# Exploring a minibinder's interface with a ferric uptake regulator

An arginine, next to a tyrosine on one helix, marks this site on the ferric uptake regulation protein from Myxococcia. The binder is a 77-residue miniprotein. All structures here are models, and every effect on binding is predicted from them rather than measured.

Target sequence: MAHEAELKALTGYLEKNHLKQTKQRELILHSFLAANRHLTSEDLYQTVREEYPNIGYTTVYRTMKLLVEAGLAAERHFDDGITRYEVEQGHHDHLVCIECGKIQEFGSSEIEEIQNEIARRHSFRIKRHRHELYGHCSSCQDEAP

Starting binder: RNFEFEINGKIITAKEIAAAKDNYYSVERDEDGNVELIDVVYDNNLYFFEMVDGKLILTTSVPDFTLEEYKKKFGVQ

Predicted complex (target, then binder):
């Protein structure tokens, strides 16, 4: 029963958008969630093909993009041109240290309320959001000249 | 076959896509030969379409994705 909620979420997203659930999509989702780390689509492809050797790279790549649209994965860019995916944790809010590159996740219901009110005033439906705040972590503050 | 793709609220045909050198589409078929998936590179964006009940449905897109990048990433399969 591992990842039952995520599988239901994917299935619901596909049905809402008139798309079909496939065994390949289920396998890729399962492998992605089980890895529970930042992966490229290439990394995930190598993992999935160990159990499903006939899987195509294009299938893995497009499934990862689909998972992002469904709110189950988040895209991250650590270096130019390299996209990595992580499991969506409900919030995309990060404190990013510009010195050492450490990332700390944060969440605030107050920020969420403000976002929703702004969207309501503009008749806008929020699909997802991302807040990234750049600065210095405690360790790098101690070392700043 | 002249497939029709809805991109940004406009219908773009496969013939229109093939007419420009920097555009491209690739058709994937199932074991029975039926169209299953179509990748479209159009105006330096990548669009993924799926055939569902005789209609092509956009599943997702990747902005700022050239034909050269497509060939590099997917052309060796």
């Amino acid at each position: 029963m591992a990842h039952e909620a995520e599988l239901k979420a994917l299935t619901g997203y596909l049905e809402k958008n008139h798309l079909k659930q496939t065994k390949q999509r289920e396998l890729i989702l399962h492998s992605f969630l089980a890895a529970n780390r930042h992966l490229t689509s290439e990394d995930l492809y190598q993992t999935v093909r160990e159990e499903y050797p006939n899987i195509g790279y294009t299938t893995v790549y497009r499934t990862m993009k689909l998972l992002v649209e469904a709110g189950l994965a988040a895209e991250r860019h650590f270096d130019d041109g390299i996209t990595r995916y992580e499991v969506e944790q409900g919030h995309h809010d990060h404190l990013v240290c510009i010195e050492c590159g450490k990332i700390q996740e944060f969440g605030s219901s107050e920020i969420e309320e403000i976002q929703n009110e702004i969207a309501r005033r503009h008749s806008f439906r929020i699909k997802r959001h991302r807040h990234e705040l750049y600065g210095h972590c405690s360790s790098c503050q101690d070392e700043a000249p | 076959r002249n497939f029709e793709f809805e991109i940004n609220g406009k219908i773009i045909t496969a013939k229109e896509i093939a007419a420009a050198k920097d555009n491209y589409y690739s058709v994937e078929r199932d074991e029975d030969g039926n169209v299953e998936l179509i990748d479209v590179v159009y105006d330096n964006n990548l669009y993924f379409f799926e055939m569902v009940d005789g209609k092509l449905i956009l599943t997702t897109s990747v902005p700022d994705f050239t034909l050269e990048e497509y060939k590099k990433k997917f052309g060796v399969q």

The arginine is the target's R62, flanked by Y61 and K65, and the site extends to L19 in a loop and R25 in another helix. Each variant makes one replacement in the template, the best design so far, and is compared with it.

## 1. V62->A

The binder's V62, on strand 6, rests against the target's K65. V62->A is predicted to leave a weaker binder. The variant has no reliable pose, but alanine may be too short to cover the lysine's hydrocarbon stem.

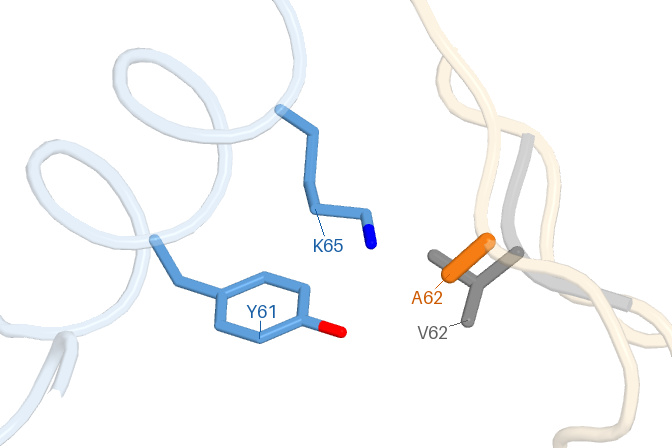
V62->A beside the target's Y61 and K65, with the old side chain gray, the new one orange and target residues blue. In every panel, a dashed line is a polar contact in that particular model; the text goes by what most predictions agree on, which may be fewer bonds.

## 2. K73->M

In the binder's helix 2, K73 lies against the target's Y57 and Y61. K73->M is predicted to be indistinguishable from the template, which is kept. Methionine touches the same rings, suggesting that a flexible chain serves here with or without a charge.

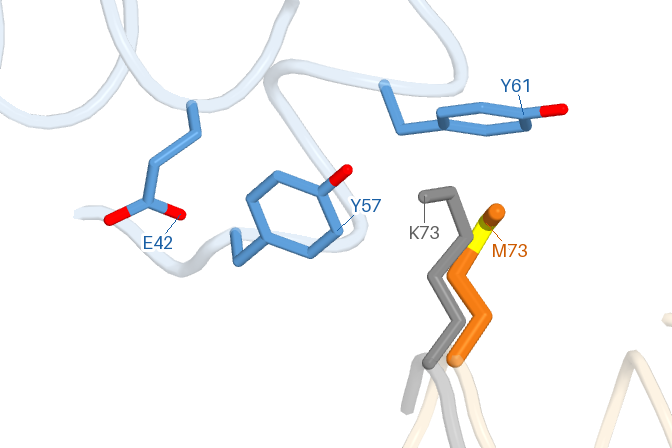
K73->M with the target's E42, Y57 and Y61.

## 3. K73->Y

Tyrosine now replaces the same lysine beside the target's Y57 and Y61. This variant is predicted to bind the target worse. Its placement is uncertain; a rigid ring may not fit where a slender chain does.

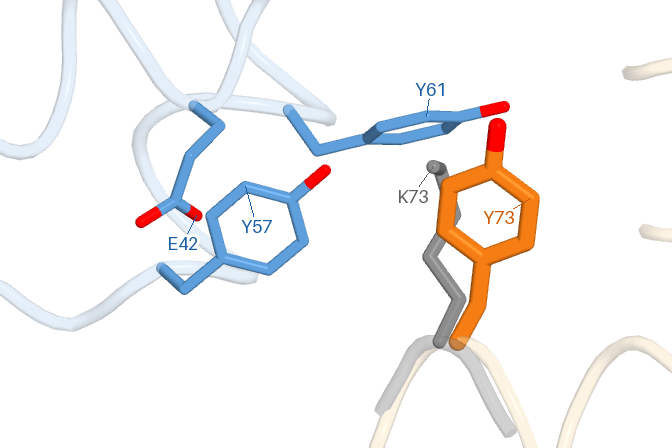
K73->Y with the target's E42, Y57 and Y61.

## 4. L37->Y

The binder's L37, on strand 4, leans on the target's R62. The binder with L37->Y is predicted to outbind the template and takes its place. The partner is still R62, but a flat ring plausibly offers the arginine a broader surface and a cation–π attraction.

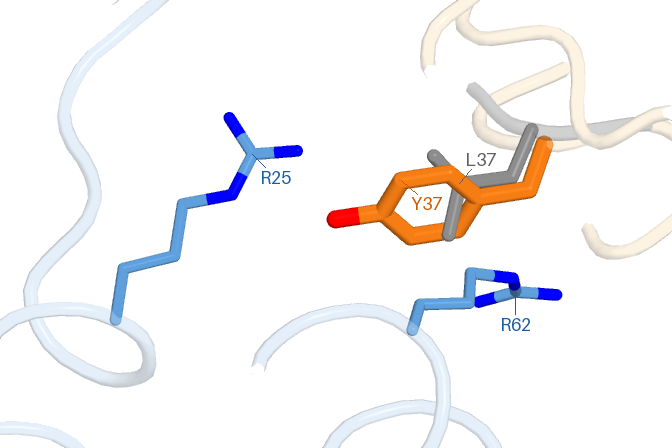
L37->Y with the target's R25 and R62.

## 5. F74->E

F74, in the binder's helix 2, nestles against the target's Y57, T58 and Y61. Against the template, F74->E is predicted to make a far poorer binder. No dependable pose emerges. Glutamate likely sacrifices aromatic packing while forcing a charge into a largely nonpolar patch.

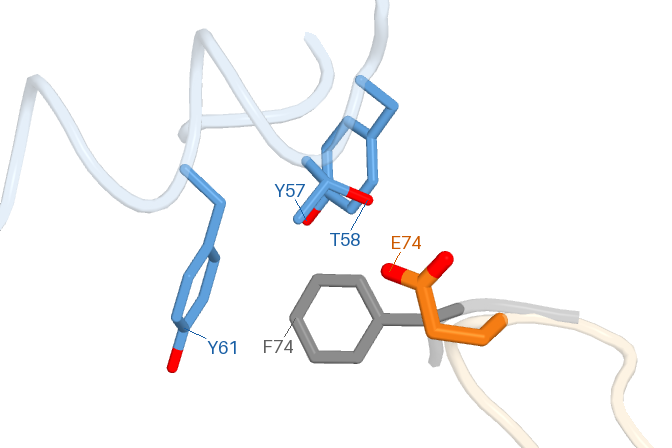
F74->E, laid onto the template's pose, with the target's Y57, T58 and Y61.

## 6. P63->E

The binder's P63 sits in a loop, without lasting contact with the target. The P63->E variant's predicted affinity stays about level, so proline remains. Glutamate finds no partner either, and a new hydrogen bond from the binder's T60 to the target's E69 brings no evident benefit.

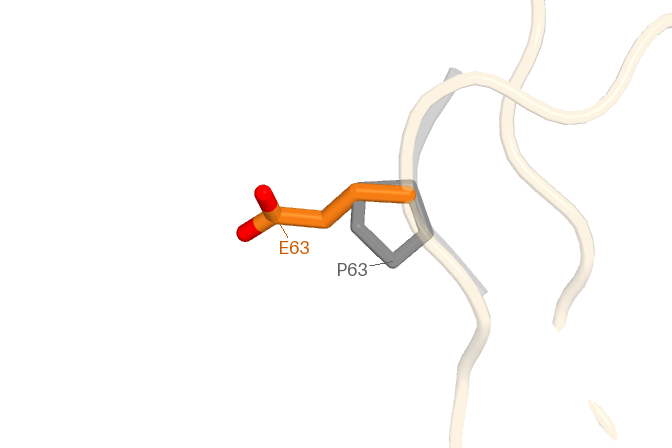
P63->E, with no target residue near enough to draw.

## 7. T59->I

On the binder's strand 6, T59 only grazes the target's L19, R25 and L66. T59->I yields a stronger binder in the prediction and becomes the template. Isoleucine settles against the target's L66, probably because it keeps threonine's strand-friendly branching while adding nonpolar reach. The binder's E50 also gains contact with the target's K20, and its T60 hydrogen-bonds to E69.

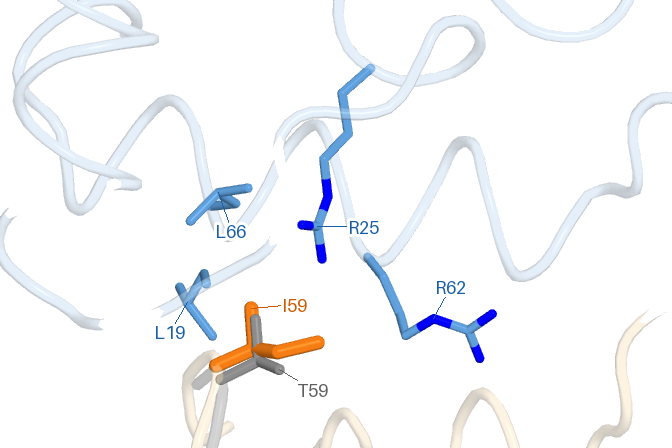
T59->I with the target's L19, R25, R62 and L66.

## 8. V62->Q

Glutamine replaces the binder's V62, which lies against the target's K65. V62->Q is expected to bind more loosely than the template. It does hydrogen-bond to the target's Y61 and K65, but such bonds compete with water. Together with the alanine variant, this suggests that valine's nonpolar bulk is worth more.

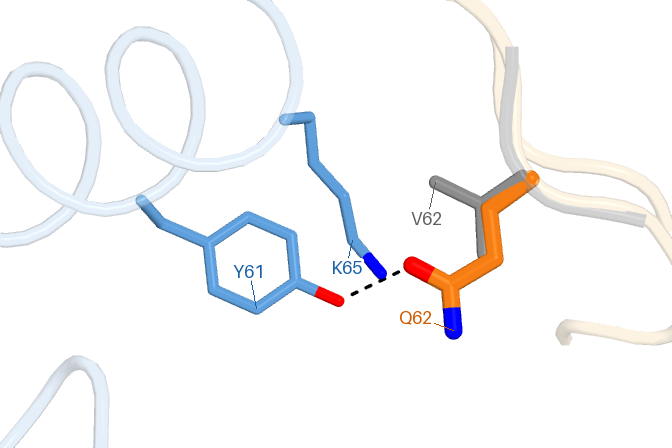
V62->Q with the target's Y61 and K65.

## 9. F74->Y

This replacement adds a hydroxyl to the binder's F74, amid the target's Y57, T58 and Y61. The variant is expected to bind far worse. Like the glutamate variant, it lacks a trustworthy pose, so the patch may have no room for a polar tip.

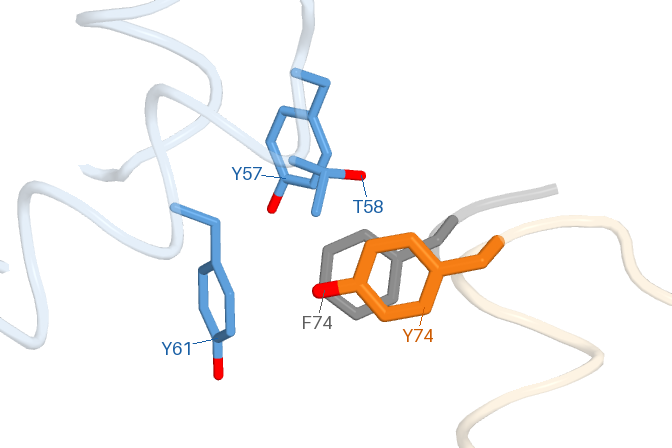
F74->Y with the target's Y57, T58 and Y61.

## 10. F48->W

The binder's F48, on strand 5, presses against the target's Y61 and R62. The binder with F48->W is predicted to fall far short of the template. Tryptophan keeps those partners and reaches the target's K65 too, so the contacts do not explain the loss. The larger ring may strain the fit.

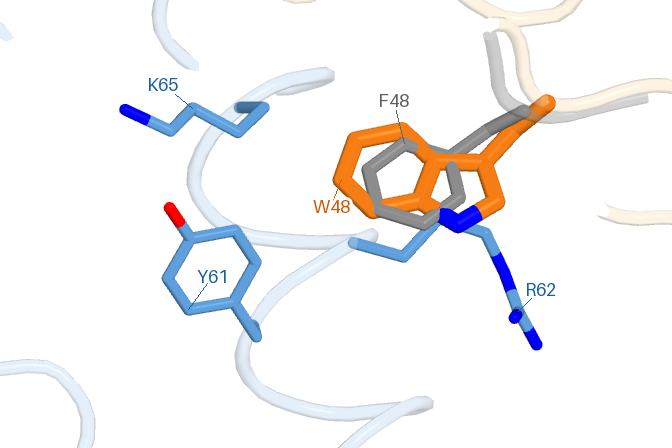
F48->W with the target's Y61, R62 and K65.

## 11. F48->I

Isoleucine takes the place of that phenylalanine against the target's Y61 and R62. Relative to the template, F48->I is predicted to give a much poorer binder. It holds on to R62 but loses Y61, although the binder's I57 now touches the target's H18. Being hydrophobic is apparently not enough; shape seems to matter too.

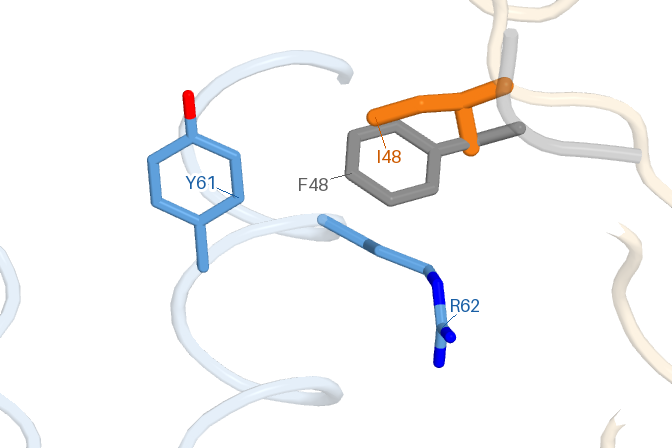
F48->I with the target's Y61 and R62.

## 12. Y37->F

Here the binder's Y37, lying on the target's R62, loses its hydroxyl. The variant's computed affinity stays about level with the template's, and tyrosine is retained. Phenylalanine meets R62 as well, which points to the ring as the source of the earlier gain over leucine.

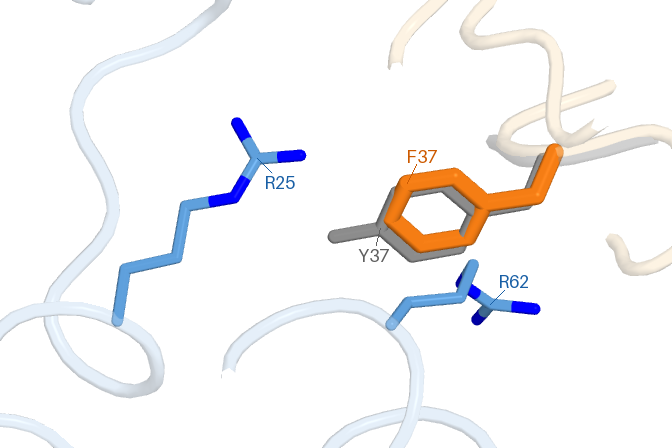
Y37->F with the target's R25 and R62.

## 13. F65->Q

The binder's F65, in a loop, just brushes the target's Y61. F65->Q leaves a weaker binder, according to the prediction. Glutamine makes no persistent target contact, and the template's salt bridge from the binder's K73 to the target's E42 disappears. The phenylalanine may help position the binder's helix 2.

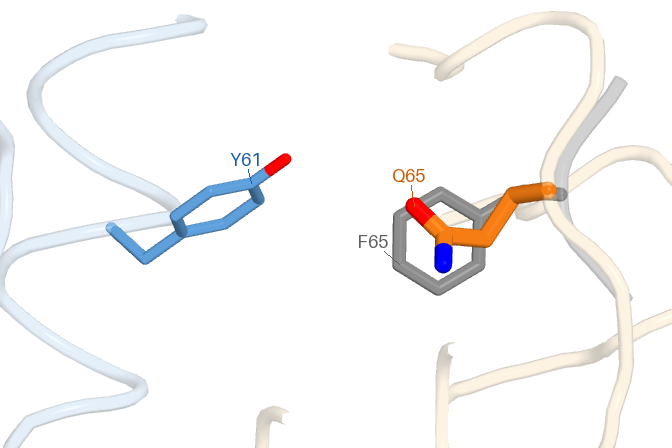
F65->Q with the target's Y61.

## 14. F48->D

Aspartate replaces the binder's F48, next to the target's Y61 and R62. F48->D is predicted to bind far more loosely than the template. No convincing pose is found. An acid might seem a natural partner for arginine, but it probably cannot replace the ring's packing surface.

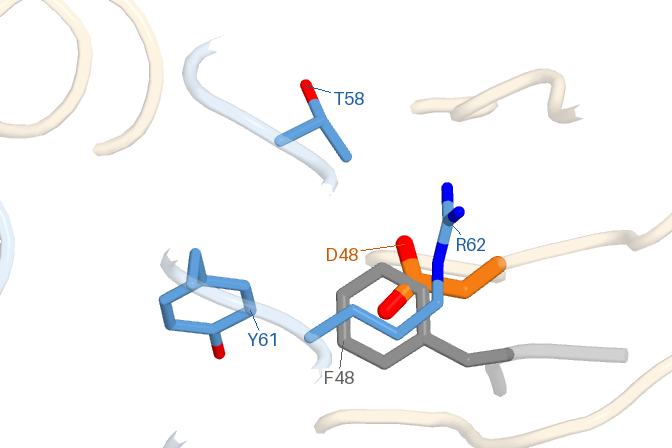
F48->D with the target's T58, Y61 and R62.

## 15. T60->V

On strand 6, the binder's T60 touches the target's K65 and hydrogen-bonds to its E69. The T60->V variant is predicted to bind the target better and is carried forward. Valine gives up the hydrogen bond but lies against both residues, while the binder's I59 gains contact with the target's L19. The carbon stems of these charged residues seem to favor a nonpolar neighbor.

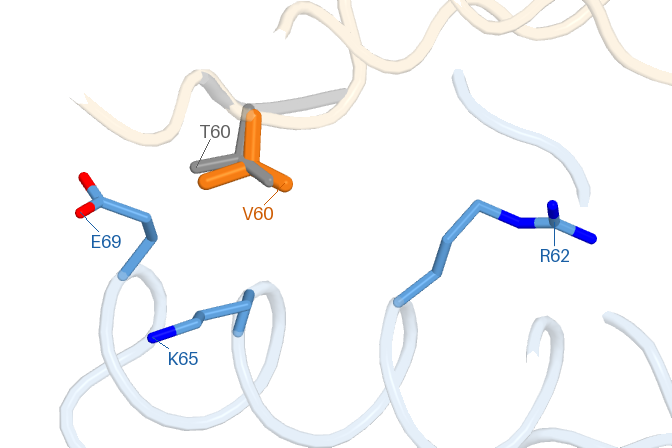
T60->V with the target's R62, K65 and E69.

## 16. V60->D

The binder's V60, against the target's K65 and E69, becomes aspartate. The binder with V60->D is predicted to underperform the template by a wide margin. Its pose is unresolved, but repulsion from E69 and lost nonpolar packing could outweigh any attraction to K65.

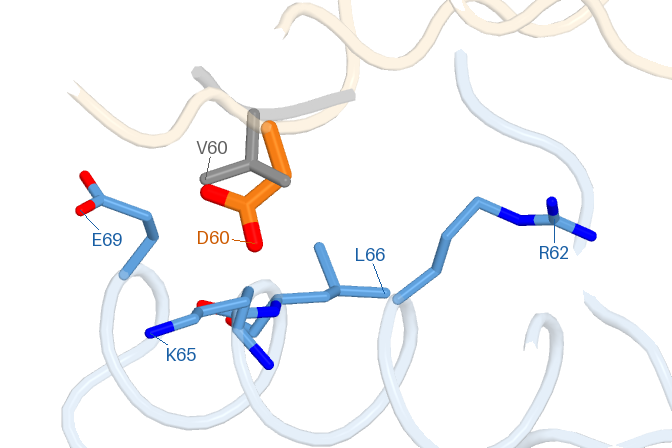
V60->D, laid onto the template's pose, with the target's R62, K65, L66 and E69.

## 17. E50->I

The binder's E50, on strand 5, touches the target's L19 and K20, hydrogen-bonds to the K20 backbone and forms a salt bridge with R25. Against the template, E50->I is predicted to make a far poorer binder.

Isoleucine keeps only L19. The binder's M51 and V52 also lose their hold on the target's K20, and its I57 leaves L19. New contacts, a hydrogen bond from the binder's Y37 to the target's R25 and packing of V52 on H18, do not compensate. Glutamate appears to anchor this whole edge.

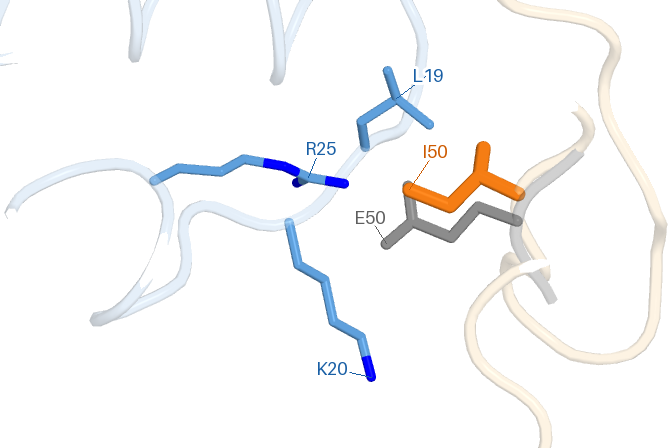
E50->I with the target's L19, K20 and R25.

## 18. E50->D

This replacement shortens the binder's E50 by one carbon where it meets the target's L19, K20 and R25. The variant's predicted affinity sinks below the template's, though less steeply than with isoleucine. Aspartate keeps L19 and the R25 salt bridge but misses K20. The binder's I59 slips off the target's L19, while its I57 picks up H18. Both charge and reach seem to count.

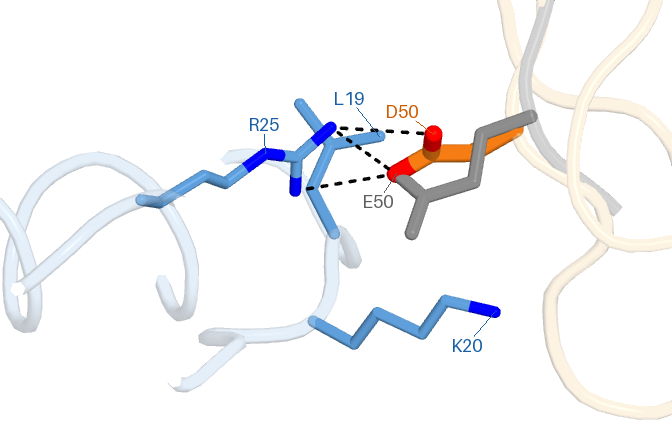
E50->D with the target's L19, K20 and R25.

## 19. F48->H

Histidine replaces the binder's F48 against the target's Y61 and R62. F48->H is predicted to leave a far weaker binder. The model cannot place it with confidence. Since larger, branched, acidic and now polar aromatic side chains all fare badly, the spot probably needs phenylalanine's particular size and nonpolar face.

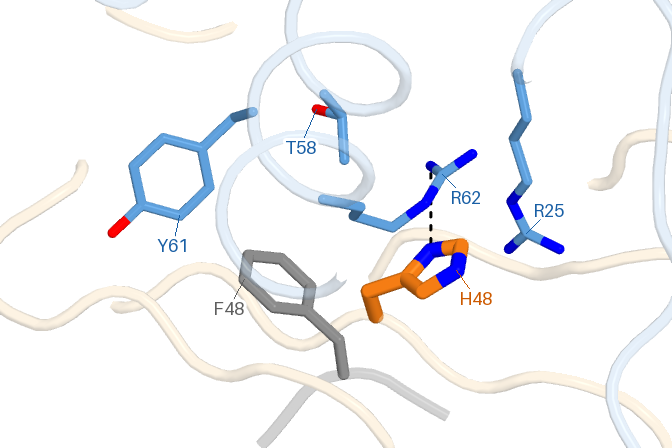
F48->H with the target's R25, T58, Y61 and R62.

## The resulting design

The best design carries L37->Y, T59->I and T60->V. It has a confidently modelled interface and is predicted to bind far better than the starting binder.

Final binder: RNFEFEINGKIITAKEIAAAKDNYYSVERDEDGNVEYIDVVYDNNLYFFEMVDGKLILIVSVPDFTLEEYKKKFGVQ

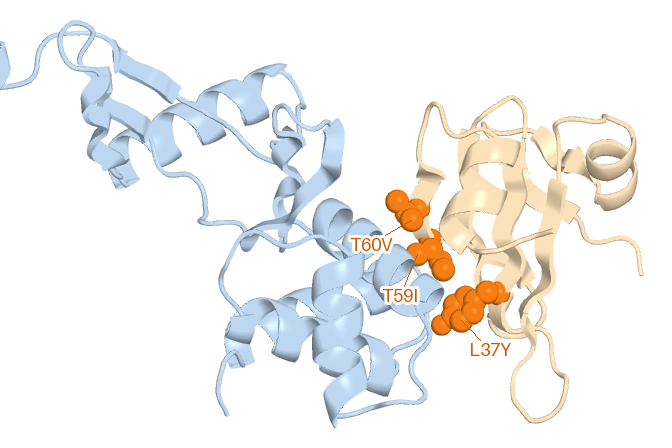
The final complex, with the target pale blue, the binder pale orange and side chains that differ from the start as orange spheres.

## What this target wants

The predictions favor rings around the target's R62 and Y61: phenylalanine at binder positions 48 and 74, and tyrosine or phenylalanine at 37. The binder's E28 and D39 also form salt bridges with R62, though neither is varied here. At the target's loop, binder position 50 is best served by glutamate, which reaches both R25 and the K20 backbone.

Along the binder's strand 6, branched nonpolar side chains are favored: I59 against the target's L19 and L66, V60 against K65 and E69, and V62 against K65. Binder position 73 accepts a flexible lysine or methionine, 63 tolerates glutamate, and 65 prefers phenylalanine to glutamine despite little direct contact.

The predictions argue against acids at binder positions 48, 60 and 74, tyrosine at 73 or 74, a resized ring at 48, and shortening the side chains at 50 or 62. Though much of this site is charged, the predicted gains come from covering it with well-fitted rings and nonpolar groups while preserving the anchoring glutamate.